A binder for this site on the PRC-barrel domain-containing protein from Candidatus Bathyarchaeota has to cover a chemically mixed surface, where aliphatic side chains, methionine and tryptophan lie beside charged residues and polar backbone groups. Burying nonpolar surface is generally favorable, but polar groups that lose their water need new partners. The binder here is a 115-residue nanobody. All structures and changes in binding come from a computational assessment of predicted interfaces, and none is measured.

Target sequence: MTIVEQLHNKKVITKDEIEVGSISGAVMDDQWRITHLHLALNNETTHKLKYIKPMMGHVNLCLPVHIIENKNEAIYLTKTLEEIKILPGCKTH

Starting nanobody: EVQLVESGGGLVQAGESLRLSCAASGSTSNILSMGWYRQPPGKQREGVAAILFDGSTNYAESVKGRFAISKANAKNTVYLQMNSLRPEDTAVYYCKVLLLTDPYWGQGTQVTVSS

Folding the sequences together gives this model.
Amino acid sequence: MTIVEQLHNKKVITKDEIEVGSISGAVMDDQWRITHLHLALNNETTHKLKYIKPMMGHVNLCLPVHIIENKNEAIYLTKTLEEIKILPGCKTH
Amino acid sequence: EVQLVESGGGLVQAGESLRLSCAASGSTSNILSMGWYRQPPGKQREGVAAILFDGSTNYAESVKGRFAISKANAKNTVYLQMNSLRPEDTAVYYCKVLLLTDPYWGQGTQVTVSS
């Protein structure tokens, strides 16, 4: 049985065990390093963090890759929900 | 753990084409990017082309318009189509797979472009 493995199917979970969204993109710098991932927030987290929900799409936060842990079923952050609140929004089109 | 199998290198004349392939096997969940780096003789390894999990691509300026990266997701395989090859493209080409923060490198394949 072959199942296509996809990062955008994985939940992103904070250190305090709150499901906040999924990975929607990545940023590569001019040194050929992946520096950030785009976190597309789910509706509940958008509300909790007091963001205005866009009519289409999601609020995207820029996650530095160094706060991300790799797990089989989900992607865990080394930061709590409160700590990620200060992350900047990612520029999207 | 990921194992990488590279193929497609060789000796060609300037102006000709080659296609490199790299198949990833093992624990291939969470592949963030796949791509190619090269090490010209006596020089440091440099990025050539990368394809990210969201499908976006990056190319070194020296290869834009000549090289094309693509992937076959069902096979965890990345390809580099190298057209209009120049002697300056002579290098050992390395496949790289990034599992989130963990890089994995192939053994390298020699590409030699004679004038």
């Amino acid at each position: 049985m072959t199942i296509v493995e996809q990062l955008h199917n994985k939940k992103v979970i904070t250190k305090d065990e709150i499901e906040v969204g999924s990975i929607s993109g990545a940023v590569m710098d001019d040194q050929w390093r992946i520096t950030h991932l785009h976190l597309a927030l789910n509706n509940e987290t958008t509300h909790k963090l007091k963001y205005i929900k866009p009519m289409m799409g999601h609020v995207n936060l820029c996650l530095p890759v160094h706060i991300i842990e790799n797990k089989n079923e989900a992607i865990y952050l080394t930061k709590t929900l409160e700590e990620i609140k200060i992350l900047p929004g990612c520029k999207t089109h | 753990e990921v194992q990488l199998v590279e193929s497609g290198g060789g000796l060609v004349q300037a102006g000709e084409s080659l296609r490199l392939s790299c198949a990833a096997s093992g624990s291939t969940s969470n592949i963030l990017s796949m791509g190619w780096y090269r090490q010209p003789p006596g020089k440091q390894r440099e990025g050539v082309a990368a394809i990210l999990f969201d499908g976006s691509t990056n190319y070194a300026e020296s290869v834009k318009g000549r090289f094309a990266i693509s992937k076959a997701n069902a096979k965890n395989t990345v390809y580099l189509q190298m057209n209009s090859l120049r002697p300056e493209d002579t290098a050992v080409y390395y496949c790289k797979v990034l599992l989130l923060t963990d890089p994995y490198w192939g053994q390298g394949t020699q590409v030699t472009v004679s004038s």

Numbering runs sequentially along each chain and follows no antibody scheme. Each candidate is made from the current lead, the best design up to that point. Replacements are always in the binder, and target residues are identified as such.

The first candidate, F53→I in CDR2, is strongly disfavored by the calculation. In the starting design, the phenylalanine ring rests against target L7, H8 and the stretch from I23 to A26. With isoleucine the complex cannot be modelled reliably, so the new contacts are unknown. A shorter side chain branched at its β-carbon may fit this patch poorly. F53 stays.

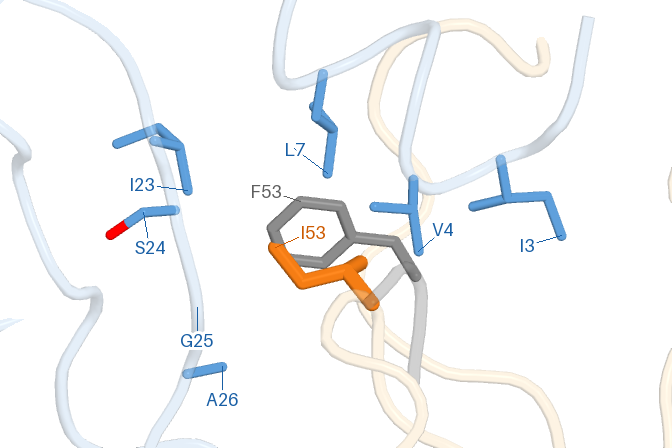
F53→I beside target L7, I23, G25 and A26, with the old side chain in gray, the new one in orange and target residues in blue. Only one of the repeated predictions is pictured each time, with dashes for its possible hydrogen bonds; the description keeps to bonds found in a majority of the models.

With N58→R, also in CDR2, computed binding goes up. Asparagine lies against target M28 and W32. Arginine keeps those contacts, reaches target D30, and forms hydrogen bonds to the target backbone at D29 and D30. Its long stem probably covers the nonpolar residues while its guanidinium group serves the loop's carbonyls. This candidate becomes the current lead.

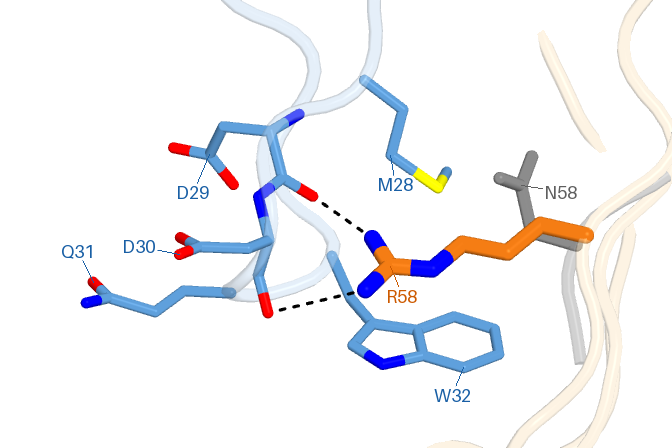
N58→R and target residues M28 through W32.

R58→L sends computed binding sharply down. No dependable structure emerges, but a leucine side chain cannot donate the hydrogen bonds that arginine makes to the target loop. Nonpolar character alone appears insufficient here, and R58 is retained.

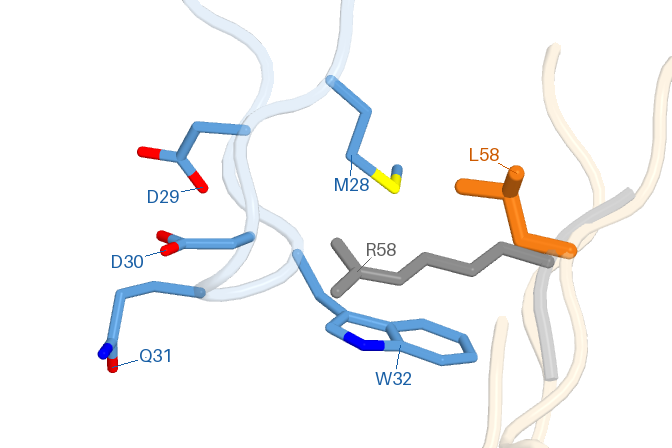
R58→L near target M28, D29, D30 and W32.

The calculation favors N30→D + L98→Q + T101→S. In CDR1, binder D30 preserves the hydrogen bond to target N70 but gives up contact with target K10. In CDR3, Q98 lies against target I34 as leucine does and adds a hydrogen bond to its backbone, while S101 loses a marginal contact with target V65. Elsewhere, hydrogen bonds appear from the S29 backbone to target N70 and from Y37 to the backbone of target Q31, although some packing is lost. The added polar contacts may explain the gain, but no single replacement can be credited. All three enter the current lead.

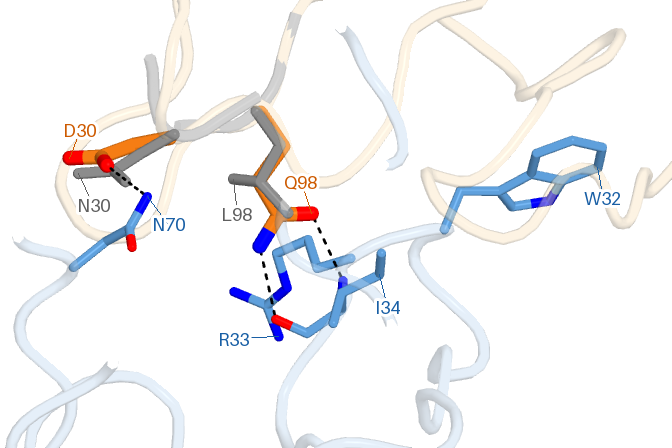
N30→D + L98→Q with target W32, R33, I34 and N70, the old binder superimposed on the new pose.

F53→Y is strongly disfavored. Tyrosine still meets target L7, H8, I23 and L37 and forms a hydrogen bond to the backbone of target G25. However, it leaves target A26, the binder shifts, and R58 loses its bond to the backbone of target D29. Accommodating the hydroxyl seems to cost more than the new bond returns.

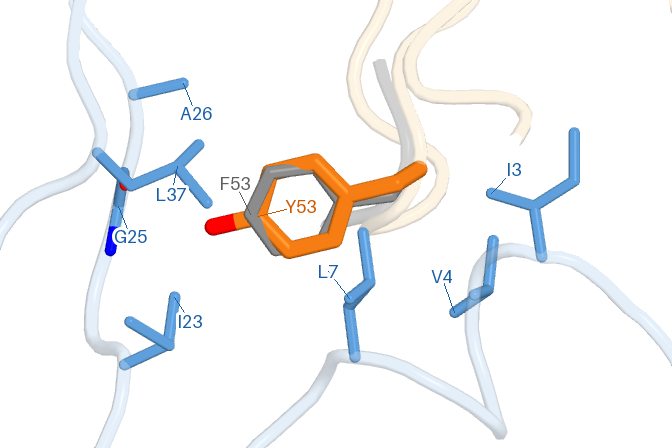
F53→Y among target L7, I23, G25, A26 and L37.

Computed binding drops steeply for A50→P + F53→R. In the current lead, A50 in CDR2 touches target W32 and F53 occupies a largely nonpolar patch. The candidate has no trustworthy placement. Proline could distort the binder's strand and arginine could bury an unpaired charge, but their effects cannot be separated.

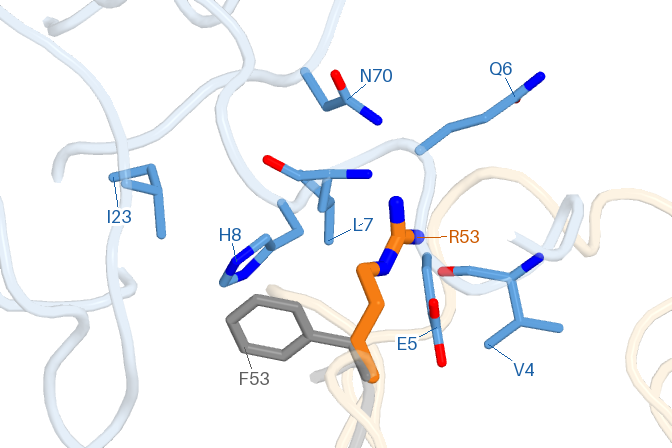
F53→R near target Q6, L7, H8 and I23, with the variant overlaid on the earlier design's pose.

The CDR2 replacement L52→Y also takes computed binding far down. Tyrosine maintains leucine's contacts with target M28 and I34 and adds a hydrogen bond to the backbone of target W32. New contacts form with target I3, yet binder D30 loses its bond to target N70 and L32 separates from target L37. The larger ring may disturb the fit of neighboring CDR1.

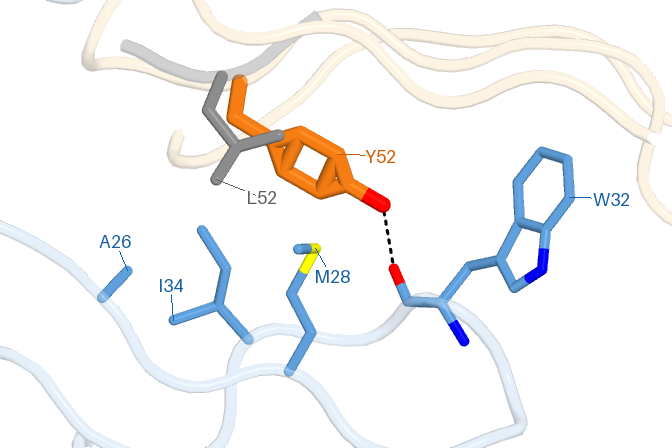
L52→Y with target A26, M28, W32 and I34.

L52→I leaves computed binding essentially unchanged. Both isomers sit against target M28 and I34, which suggests that this position tolerates different branching when size and nonpolar character are conserved. The current lead keeps L52.

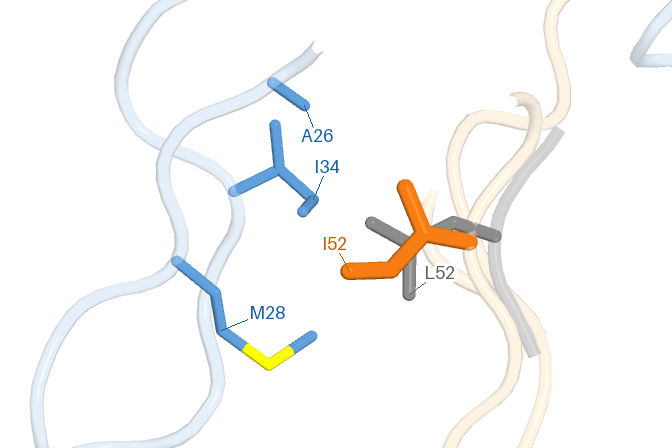
L52→I beside target A26, M28 and I34.

The calculation strongly disfavors L32→V + S33→K + L52→G. Beforehand, L32 in CDR1 contacts target I34 and L37, while L52 covers target M28 and I34, which S33 only grazes. The new complex is too uncertain to describe. Shortening both leucines plausibly removes nonpolar packing, and lysine brings a charge close to the same surface, but any of these could dominate.

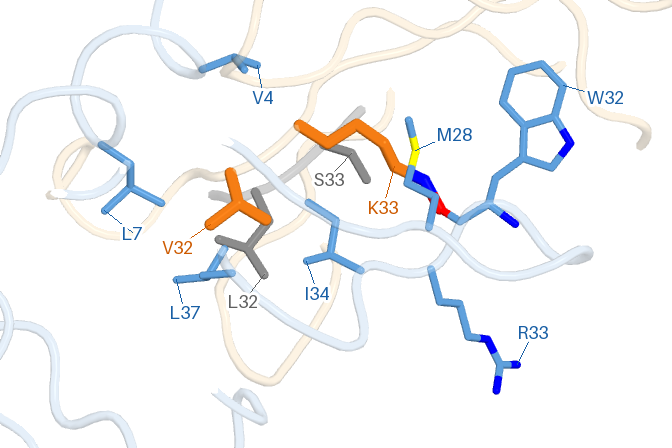
L32→V + S33→K with target L7, M28, I34 and L37.

For L32→F + G55→A + K96→L, computed binding again falls by a large margin. Of the original residues, only L32 is well engaged, at target I34 and L37. G55 in CDR2 has no persistent contact, and K96 in CDR3 just brushes target W32 and R33. Without a reliable model of the candidate, crowding by phenylalanine and strain from losing glycine remain conjectures.

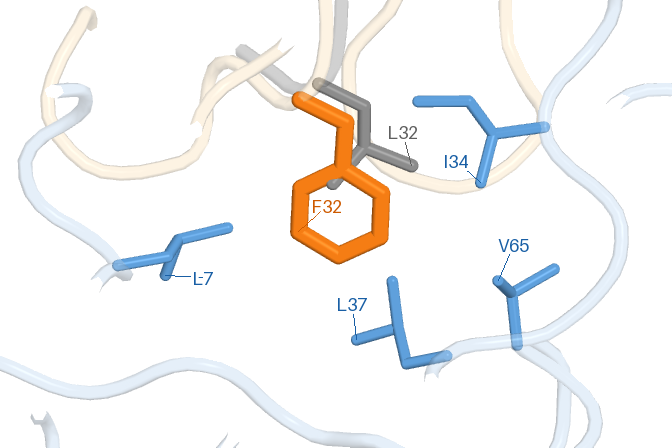
L32→F near target L7, I34, L37 and V65.

S33→A + R58→V is disfavored by the calculation. Position 33 remains at the fringe of the interface. Valine still touches target M28 and W32 but lacks arginine's hydrogen bond to the backbone of target D29, and the bonds from S29 and Y37 to the target also disappear. This fits a role for arginine's polar tip, although the accompanying alanine prevents a clean assignment. Neither replacement is kept.

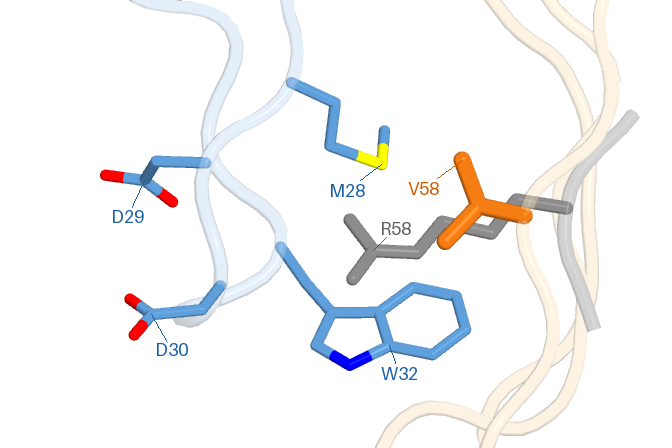
R58→V with target M28, D29, D30 and W32.

Computed binding goes down markedly with F53→W + R58→L. Tryptophan contacts target H8 and I23 through A26 but no longer target L7 or L37. Leucine stays against target M28 and W32 without the backbone hydrogen bond. The binder moves, parting L32 from target L37 and L52 from target I34. The indole may be too bulky, but R58→L alone is already strongly disfavored in an earlier lead, so tryptophan's share is unclear.

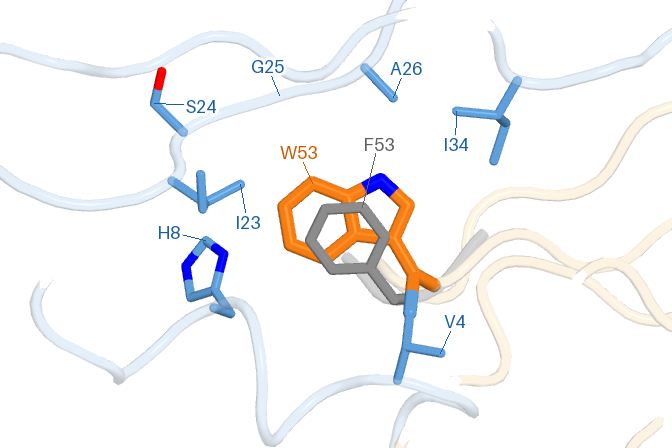
F53→W beside target H8, I23, S24, G25 and A26.

L99→T + P103→D, both in CDR3, is favored by the calculation. Neither original residue has a lasting contact with the target, and T99 has none either. D103, however, forms a salt bridge with target R33, while I31 and framework K71 gain contact with target I3. Binder K96 also comes close to target R33, a potentially repulsive pairing. The salt bridge is a plausible source of the gain, though an effect of either replacement on loop shape is possible. Both pass into the current lead.

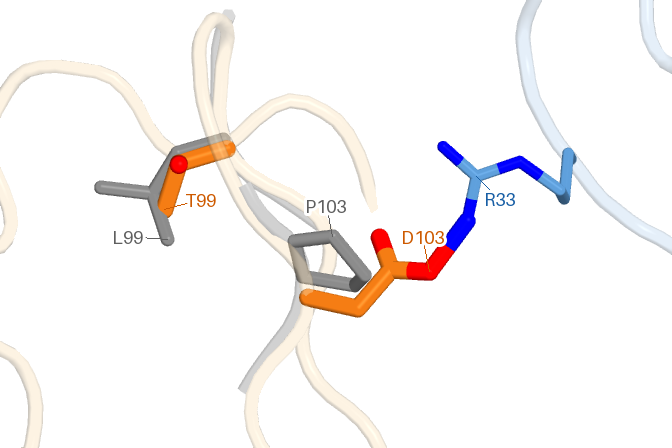
L99→T + P103→D shown with target R33.

With Q98→E, computed binding goes down. Glutamate retains the contact and backbone hydrogen bond with target I34 but loses glutamine's contact with target R33, and no salt bridge forms despite the opposite charges. S29 loses its bond to target N70, I31 leaves target I3, and Y37 switches from the backbone of target Q31 to that of W32. Partly burying a carboxylate may cost more than burying a neutral amide. Q98 stays.

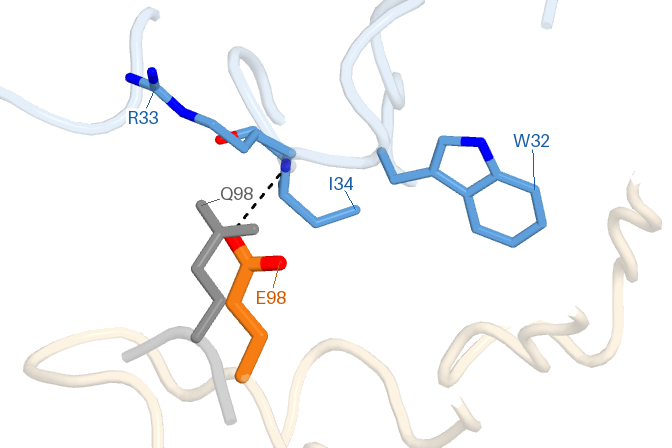
Q98→E next to target W32, R33 and I34.

A50→T + L52→R + F53→N is heavily disfavored. In the current lead, these CDR2 residues together cover target W32, M28, I34 and the patch around L7 and I23. The candidate yields no credible binding geometry. Making all three more polar probably removes much of the hydrophobic match, though their individual contributions are unresolved.

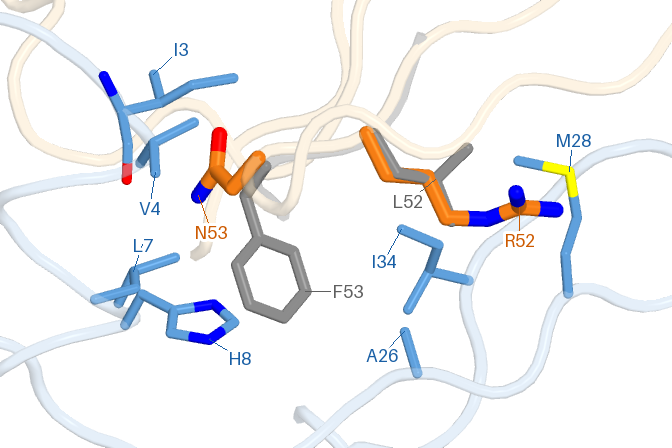
L52→R + F53→N near target L7, A26, M28 and I34, with the variant placed on the earlier design's pose.

F53→L gives about the same computed binding as the current lead. Phenylalanine contacts target I3, L7, I23, A26 and L37, whereas leucine meets target H8 and A26. K71 loses touch with target I3, but S33, A50 and D54 gain contacts with target I34, M28 and G25, respectively, which may compensate. An aromatic ring thus appears dispensable. The contrast with isoleucine suggests that shape matters, although the two are tested in different leads. F53 is retained.

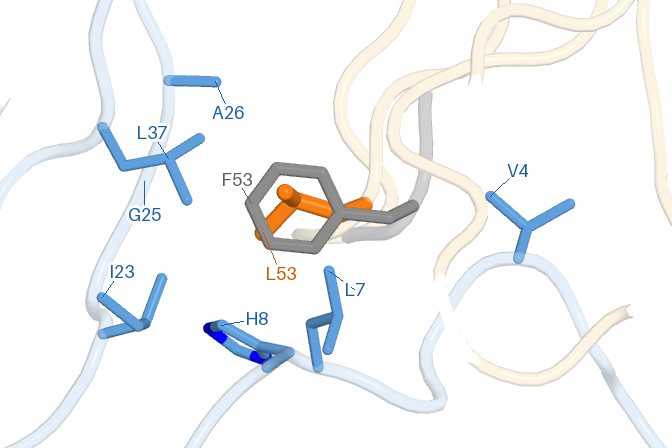
F53→L among target L7, H8, I23, A26 and L37.

The best design overall carries N30→D + N58→R + L98→Q + L99→T + T101→S + P103→D. The calculation strongly favors it over the starting nanobody, and its interface is predicted with confidence.

Final nanobody: EVQLVESGGGLVQAGESLRLSCAASGSTSDILSMGWYRQPPGKQREGVAAILFDGSTRYAESVKGRFAISKANAKNTVYLQMNSLRPEDTAVYYCKVQTLSDDYWGQGTQVTVSS

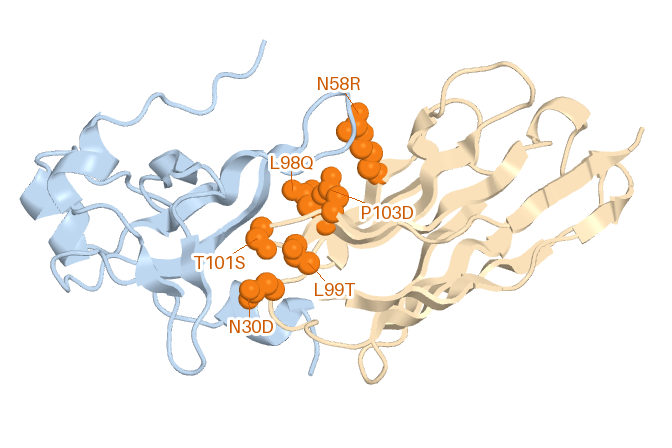
The whole final complex, with the target in pale blue, the binder in pale orange and side chains that differ from the start as orange spheres.

For this target, the predictions favor a closely fitted nonpolar center bordered by polar contacts. Binder position 53 suits phenylalanine, or about equally leucine, at the target patch around L7, I23 and A26. Position 52 suits leucine or isoleucine against target M28 and I34. L32 and A50 extend this surface over target I34 and W32, although they are varied only in combinations and their own requirements are less certain.

Around that center, the calculation prefers arginine at 58, which lies along target M28 and W32 while bonding to the loop backbone, and neutral glutamine at 98, which bonds to the backbone of target I34. Aspartate at 103, paired with target R33, and aspartate at 30, bonded to target N70, both belong to favored combinations. The modelled interface also includes hydrogen bonds from S29 and framework Y37, whose loss or rearrangement accompanies some declines.

The predictions argue against tyrosine at 52 or 53, isoleucine at 53, leucine at 58 and glutamate at 98, as well as combinations that strip down the central side chains or put charge among them. An added hydrogen bond appears to raise computed binding only when the surrounding fit survives.